Minibinder designs against an ArsR family transcriptional regulator

The target is a DNA-binding transcriptional regulator of the ArsR family, from Gammaproteobacteria.

Target sequence: MQLYRSDLPSQAAESKRNLDSNNGDRLVSQANKQPANEQTDSKEMLELMKENAGRAAKLMRALGNDSRLLILCHLDGQELSVSELNSRLDLSQSALSQHLAVLRKDELVKTRRASQTIYYSLEGDTAKRIIRTLHEMFCPETL

Starting binder sequence: SEETEEEIDEKLKKIKEKMKKNPGKKDEYIEEAVEAFSSYLKKKGYEVDDPEFLKDLMYEILQ

The two are predicted to dock like this:
Amino acid sequence: MQLYRSDLPSQAAESKRNLDSNNGDRLVSQANKQPANEQTDSKEMLELMKENAGRAAKLMRALGNDSRLLILCHLDGQELSVSELNSRLDLSQSALSQHLAVLRKDELVKTRRASQTIYYSLEGDTAKRIIRTLHEMFCPETL
Amino acid sequence: SEETEEEIDEKLKKIKEKMKKNPGKKDEYIEEAVEAFSSYLKKKGYEVDDPEFLKDLMYEILQ
């Protein structure tokens, strides 16, 4: 797996000529005695990393919207109906409903029916941790 | 082509008015709203794969 570093400066012109340090040792690596099994394990690890990156990217796309972030902030620590969310947000009912559908599909909110009303709340720990982190970063008020 | 927020809001408002006139047909009008909103979401590029959730949403906003 390779994570790119987009902030790497261009280094070609900045290198000073260094005298190479000579380590008198060559490392004896375990790779010399582990033939195809290490390649198979590396492929399994790479596939797992790709799966995890896909899940994280899907999450980031769901969070990449001002209205959805605000909805999640209002749901932190409480349950709200669509009507209550609508009264707190400057969104049409259809726009709010669209965002709730996205958040629900991505498992960031859950629902509870009470009579004729459906209440929304944060699903699990993922949304809570992210929203609280963003709040700490962008709203430096003392908690 | 693509449907605006105002157009879908107008459709849902009309369905809500029909429900008030014919409360015995509530379930039929909810299904009409689910179809309209599902079409709206698909035109905006969203996948629609949970019709029961949309049904719950329509019950909430059309009451």
């Amino acid at each position: 797996m390779q994570l790119y570093r987009s902030d790497l400066p261009s280094q070609a012109a900045e290198s000073k000529r260094n005298l190479d340090s000579n380590n008198g040792d060559r490392l004896v690596s375990q790779a010399n005695k582990q033939p195809a099994n290490e390649q198979t394990d590396s492929k399994e690890m790479l596939e797992l990393m790709k799966e995890n990156a896909g899940r994280a990217a899907k999450l980031m796309r769901a969070l990449g919207n001002d209205s959805r972030l605000l909805i999640l902030c209002h749901l932190d620590g409480q349950e709200l109906s669509v009507s209550e969310l609508n009264s707190r947000l400057d969104l049409s009912q259809s726009a709010l409903s669209q965002h709730l559908a996205v958040l629900r599909k991505d498992e960031l909110v859950k629902t509870r029916r009470a009579s004729q009303t459906i209440y929304y709340s944060l699903e699990g720990d993922t949304a809570k941790r992210i929203i609280r982190t963003l709040h700490e970063m962008f709203c430096p008020e003392t908690l | 082509s693509e449907e605006t927020e105002e157009e879908i809001d107008e459709k849902l408002k009309k369905i809500k008015e029909k429900m008030k006139k014919n409360p015995g047909k509530k379930d039929e009008y909810i299904e009409e709203a689910v179809e309209a909103f599902s079409s709206y979401l698909k035109k905006k590029g969203y996948e629609v794969d949970d019709p029961e959730f949309l049904k719950d949403l329509m019950y909430e906003i059309l009451q």

All structures and binding outcomes here are computed, and none has been measured in an assay.

Design 1. The binder swap Leu57→Tyr ranks lower than the starting design, which remains the baseline. Leu57, in the binder's third helix, rests against target Ser97. With tyrosine there, the complex cannot be modelled with confidence. A larger, rigid ring with a polar tip may not fit the space that leucine occupies.

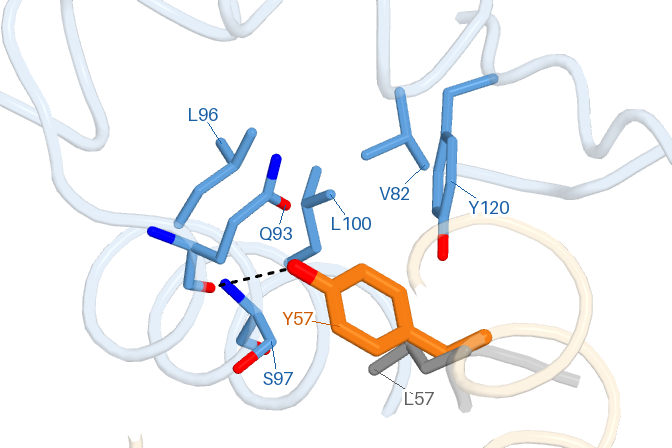
Binder swap Leu57→Tyr near target Gln93, Ser97 and Leu100, with the old side chain gray, the new one orange and target residues blue. The close-ups each come from a single predicted structure, whose polar contacts are dashed; some don't hold up in repeat predictions, and the text doesn't count them.

Design 2. Asp49→Trp with Glu60→Gln leaves predicted affinity about unchanged. Binder loop residue 49 trades a salt bridge to target Lys105 for packing against the same lysine. In the third helix, Gln60 keeps the contact with target Val82, but lies against Ile118 instead of hydrogen bonding to its backbone, and leaves Thr117. The exchanges may roughly balance, and neither swap is kept.

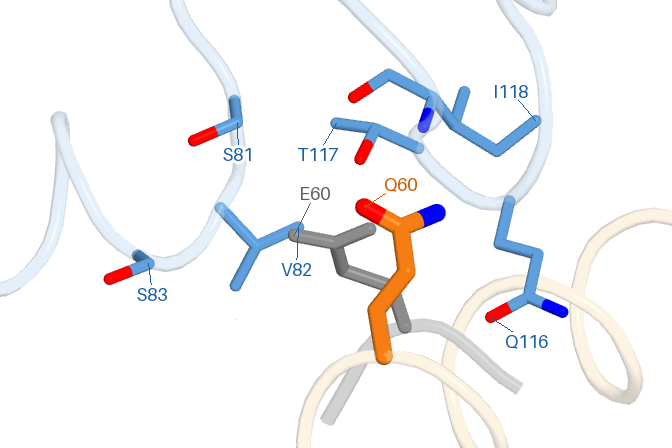
Glu60→Gln beside target Val82, Thr117 and Ile118.

Design 3. Lys26→Pro ranks level with the baseline. Lys26, in the binder's second helix, only grazes target Gln116, and proline makes no lasting contact, so there seems to be little interaction to lose. The baseline keeps lysine.

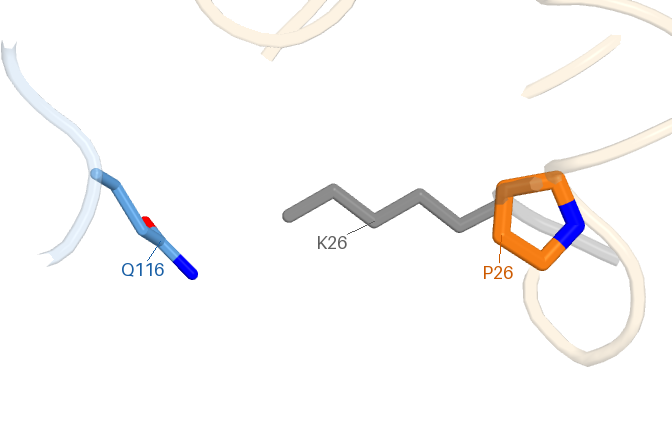
Lys26→Pro with target Gln116.

Design 4. With Phe53→Leu, the score shows no clear gain or loss. Phe53, in the binder's third helix, lies against target Ala101, Arg104 and Tyr120, and leucine reaches only Ala101 and Arg104. Binder Asp50 also loses its salt bridge to Arg104, and binder Ile61 its contact with target Val82. The aromatic ring appears dispensable, but the swap is not adopted.

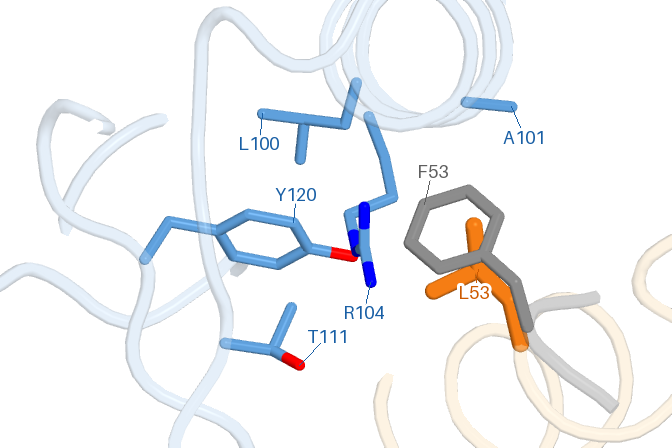
Phe53→Leu among target Ala101, Arg104 and Tyr120.

Design 5. Phe53→Lys gives a poorer predicted binder and is dropped. No reliable bound arrangement emerges to show what replaces the ring's contacts. Lysine would bring a positive charge to a nonpolar contact next to target Arg104, which plausibly explains why it fares worse than leucine.

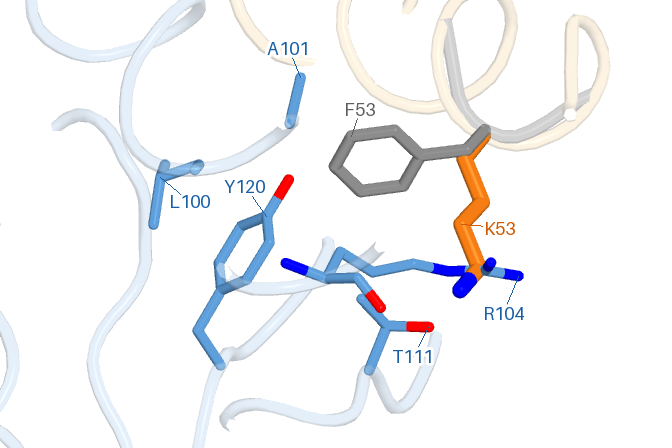
Phe53→Lys, overlaid on the earlier design's pose, near target Ala101, Arg104 and Tyr120.

Design 6. Lys44→Gln is expected to leave affinity much as it is. Lys44, in the binder's second helix, leans on target Gln98, whereas the shorter glutamine hardly reaches it. This contact and the lysine's charge probably contribute little, and the baseline is unchanged.

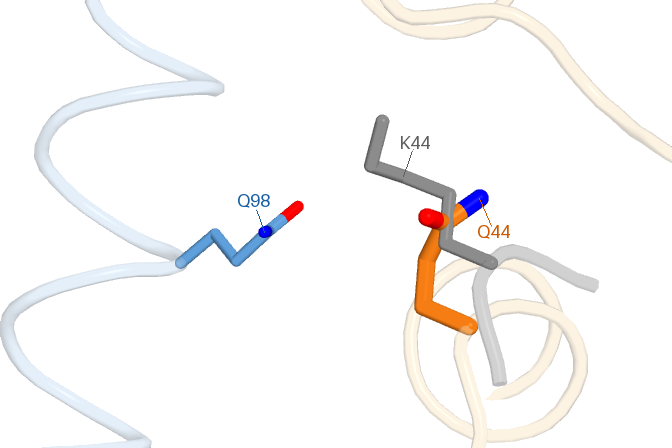
Lys44→Gln beside target Gln98.

Design 7. Phe53→Ile brings a large predicted gain and becomes the baseline. Isoleucine keeps target Ala101 and Arg104, gives up Tyr120 and adds Lys105. Nearby, the backbone of binder Glu47 hydrogen bonds to Lys105, binder Val48 meets Ala101, and binder Asp56 takes over from Asp50 in pairing with Arg104. Binder Glu60 and Ile61 lose their contacts with target Thr117 and Val82, respectively. Leucine is the same size and brought no gain, so shape is the likely cause: branching close to the backbone may let this part of the binder sit more snugly on the target helix.

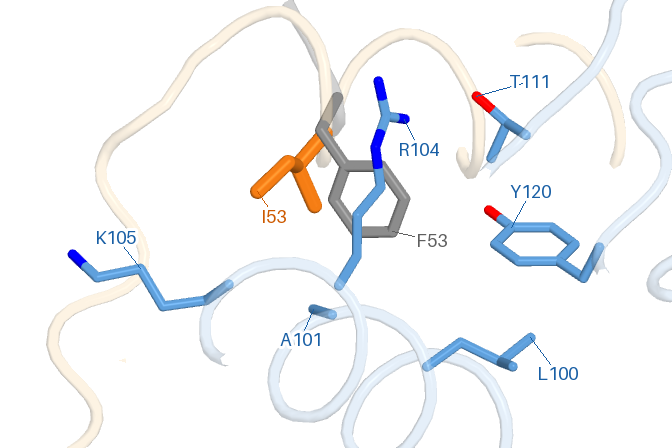
Phe53→Ile among target Ala101, Arg104, Lys105 and Tyr120.

Design 8. Leu41→Ala with Glu52→Asp is far inferior by the score, and both are discarded. In the baseline, Leu41 of the binder's second helix presses against target Gln98, and Glu52 of the third forms a salt bridge with target Arg113. Neither shortened side chain holds a contact with the target. Lost reach is a likely explanation, though the cost cannot be divided between the swaps.

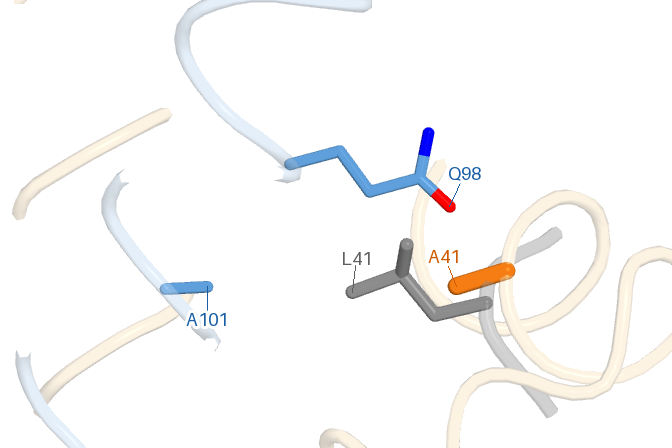
Leu41→Ala with target Gln98 and Ala101.

Design 9. Ile8→Met is expected to enhance affinity and is carried forward. Ile8, in the binder's first helix, only brushes target Ser94, while the longer, more flexible methionine settles against it. The backbone of binder Asp9 gains a hydrogen bond to the same serine, and binder Tyr59 now meets target Arg113 and Ile118. Closer packing around Ser94 probably helps seat the first helix.

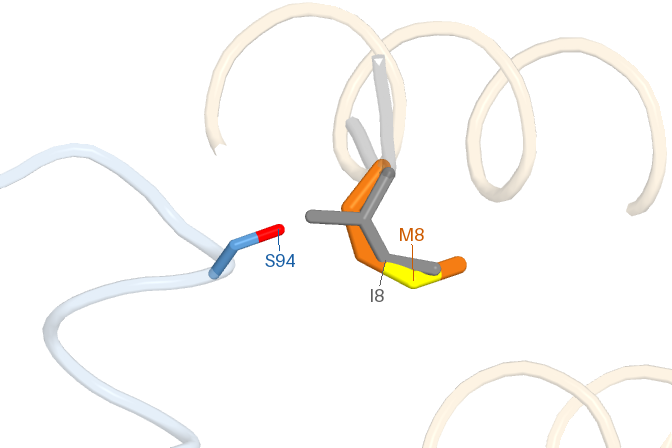
Ile8→Met beside target Ser94.

Design 10. Leu57→Phe ranks far lower, so leucine stays. In this baseline, Leu57 fits against target Ser97, Leu100 and Ala101, but the phenylalanine variant has no dependable pose. Phenylalanine lacks the hydroxyl of the tyrosine tried earlier, so the bulk and shape of the ring seem the likelier problem for both.

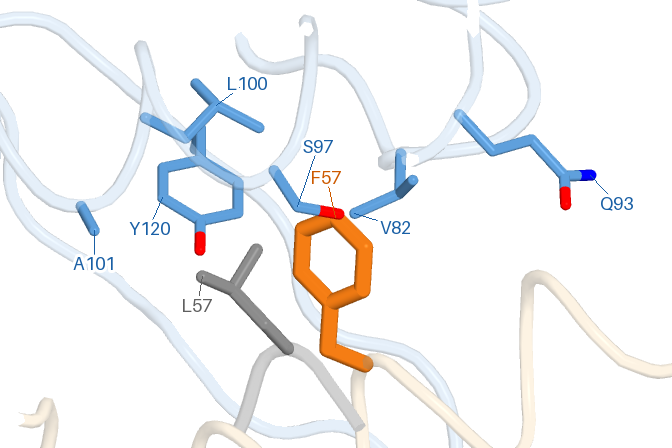
Leu57→Phe near target Ser97, Leu100 and Ala101.

Design 11. Tyr46→Phe with Glu60→Tyr makes no clear difference to the ranking. In the binder's loop, Phe46 still covers target Gln98 and Val102 but cannot make tyrosine's hydrogen bond to Gln98. Tyr60 gives up glutamate's hydrogen bonds to target Ser81 and the backbones of Val82 and Ile118, and lies along Gln116, Thr117 and Ile118 instead. Binder Tyr59 loses its contacts with target Arg113, Gln116 and Ile118. The new ring's packing may offset these losses, but neither swap is retained.

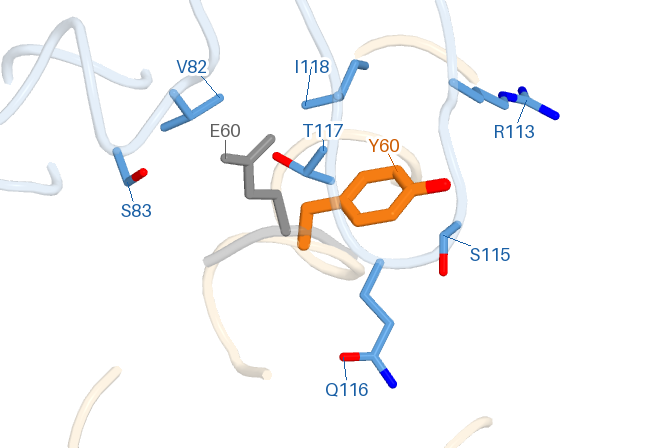
Glu60→Tyr near target Val82, Gln116, Thr117 and Ile118.

Design 12. Glu5→Tyr with Asp9→Arg is expected to reduce affinity sharply and is set aside. In the baseline's first helix, Glu5 hydrogen bonds to target Ser92, and Asp9 to both the side chain and backbone of target Ser94. The variant's placement is too uncertain for contacts to be read. Carboxylates are good acceptors for serine hydroxyls and backbone NH groups, a role these bulkier replacements would probably fill poorly, although either swap could account for the loss.

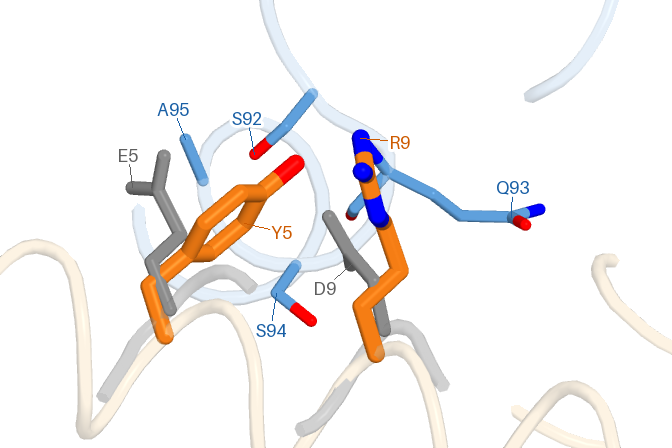
Glu5→Tyr and Asp9→Arg, overlaid on the earlier design's pose, near target Ser92, Gln93, Ser94 and Ala95.

Design 13. Ile61→Thr is a predicted loss and is not kept. Both side chains, late in the binder's third helix, touch target Gln93, so the contacts alone do not explain the result. Threonine is smaller and more polar, and may bury less nonpolar surface there.

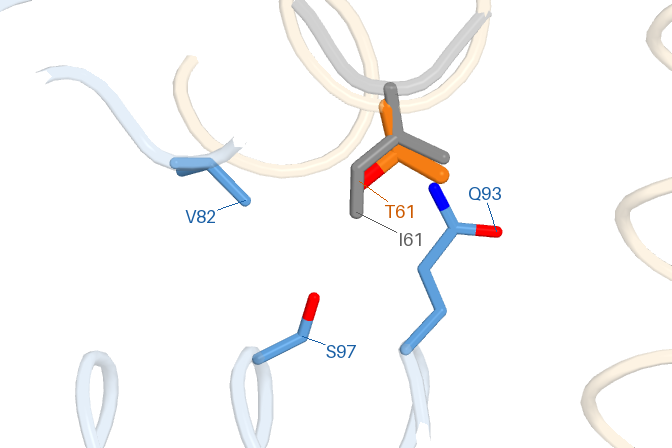
Ile61→Thr near target Val82, Gln93 and Ser97.

Design 14. Asp9→His with Glu47→Asp yields a much poorer predicted binder, and the baseline stands. The complex is not confidently placed. Binder Glu47 has only a glancing contact with target Lys105 in the baseline, whereas Asp9 is closely hydrogen bonded to target Ser94. That makes histidine the likelier cause, though the pair does not isolate it.

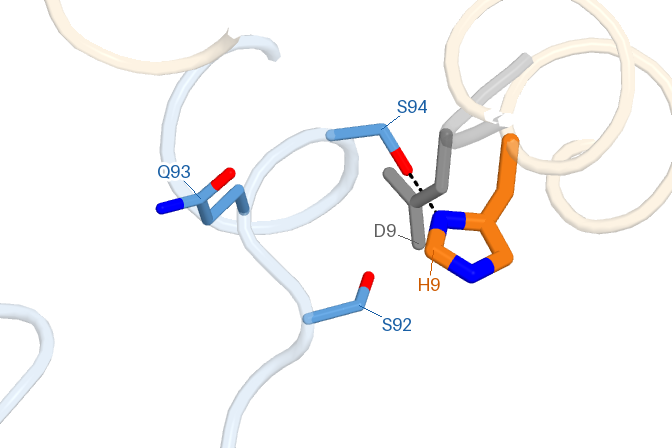
Asp9→His near target Ser92, Gln93 and Ser94.

Design 15. Leu57→Tyr with Glu60→Val falls far below the baseline in the ranking, and neither is adopted. No trustworthy pose results. Tyrosine again puts a ring where leucine meets target Ser97, Leu100 and Ala101, and valine cannot make glutamate's side-chain hydrogen bonds around target Ser81, Val82 and Ile118. Tyr57 already ranked lower alone in the starting design, but valine's share is unknown.

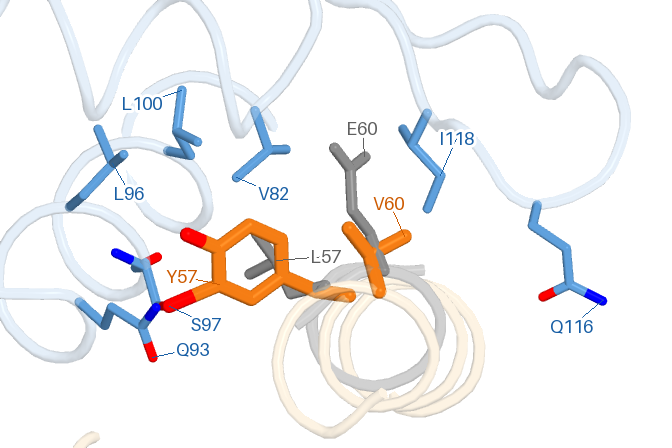
Leu57→Tyr and Glu60→Val near target Val82, Ser97, Leu100 and Ile118.

Design 16. Ser39→Lys with Asp50→Glu is superior by the score, and both enter the baseline. Position 39, in the binder's second helix, has no persistent target contact before or after. In the binder's loop, Asp50 is also unengaged, but Glu50 lies along target Lys105 and forms a salt bridge with it. Binder Tyr46 loses its hydrogen bond to target Gln98. Glutamate's extra reach is a plausible source of the gain, although an indirect effect of Lys39 cannot be excluded.

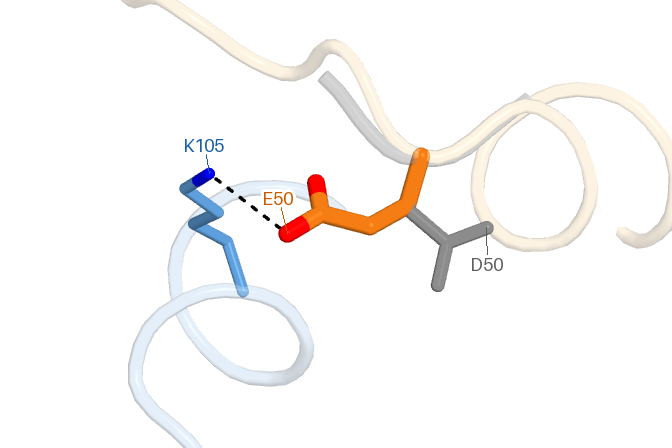
Asp50→Glu beside target Lys105.

Design 17. Asp9→Glu with Ile53→Phe produces a large predicted loss and is dropped. Glu9 hydrogen bonds to target Ser92 and Ser94, but the backbone-mediated bonds with Ser94 disappear. Binder Glu5 loses its bond to Ser92, and binder Met8 and Phe37 come away from Ser94. Phe53 keeps target Ala101 and Arg104 while exchanging Lys105 for Ile118 and Tyr120. New contacts, from binder Tyr40 to target Gln98 and from binder Glu50 to Arg104, evidently do not compensate. Undoing the earlier gain at 53 could explain much of the result, so the effect of Glu9 alone stays uncertain.

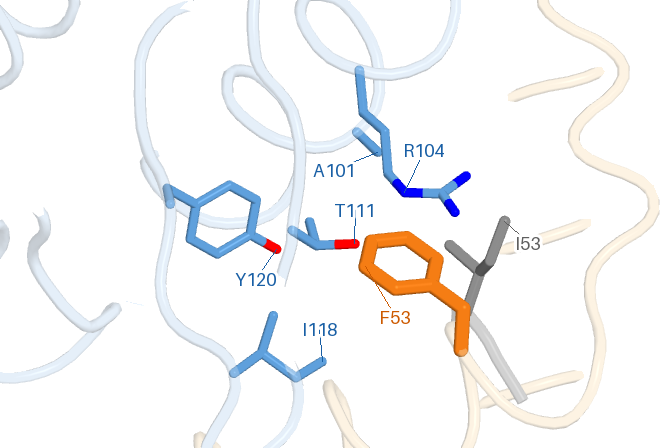
Ile53→Phe, with the old binder overlaid on the new pose, near target Ala101, Arg104, Ile118 and Tyr120.

Design 18. Lys43→Gln is neutral by the score. Neither side chain, in the binder's second helix, engages the target in a sustained way, which fits the lack of effect. Binder Glu5 gains some packing against target Ser92 with no evident benefit, and the baseline keeps lysine.

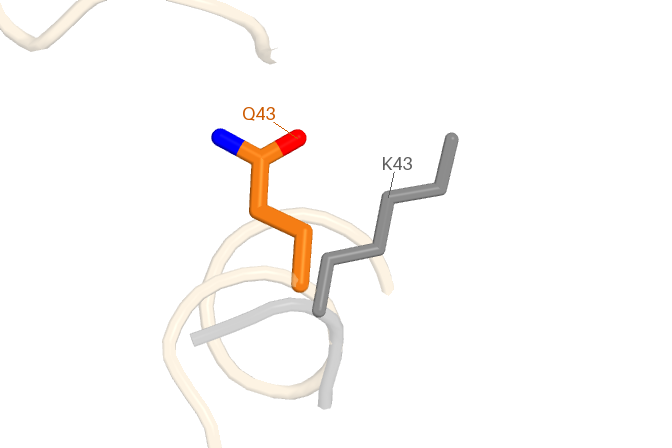
Lys43→Gln, with no target residue close enough to be drawn.

Design 19. Glu47→Tyr ranks about the same as the baseline and is not taken up. Glutamate and tyrosine alike only skim target Lys105 from the binder's loop. Neither the charge nor the ring seems to matter much at this edge of the interface.

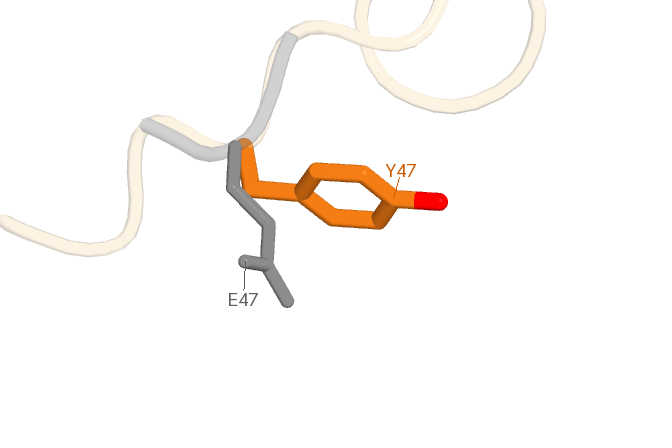
Glu47→Tyr, with no target residue near enough to be shown.

The best overall is design 16, which carries Ile8→Met, Ser39→Lys, Asp50→Glu and Phe53→Ile. It ranks far higher than the starting design, and its interface is predicted with confidence.

Final binder sequence: SEETEEEMDEKLKKIKEKMKKNPGKKDEYIEEAVEAFSKYLKKKGYEVDEPEILKDLMYEILQ

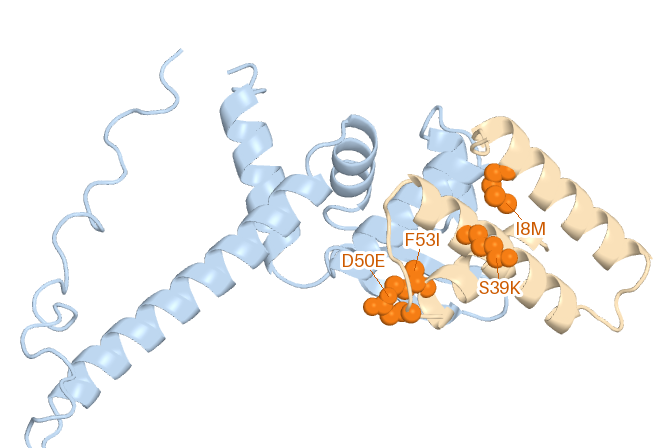
The whole final complex, with the target pale blue, the binder pale orange and side chains that differ from the start as orange spheres.

The predictions favor a binder that follows the target helix from Gln93 to Lys105 with well-fitted, mostly nonpolar side chains. At the center, binder Ile53 meets Ala101, Arg104 and Lys105, and binder Leu57 meets Ser97, Leu100 and Ala101. Position 53 does best with isoleucine, ahead of leucine, phenylalanine and especially lysine, and position 57 prefers leucine to either aromatic tried. Binder Ile61 suits target Gln93 better than threonine does. Binder Phe37, Leu41 and Tyr46 gather around target Gln98.

At target Ser92 and Ser94, the favored arrangement is methionine at binder position 8 for packing, with Glu5 and Asp9 for hydrogen bonds. Every design replacing Asp9 ranks far lower, though each also carries another swap. Acidic side chains complement the target's basic patch, with binder Glu50 reaching Lys105 and binder Asp56 pairing with Arg104 and Arg113. Binder positions 26, 43, 44 and 47 tolerate the single swaps tried, and 46, 49 and 60 tolerate some paired ones.

The predictions argue against aromatic rings at binder position 57, a positive charge at 53, threonine at 61, shortening 41 and 52 together, and disturbing the hydrogen bonds from Asp9 to target Ser94.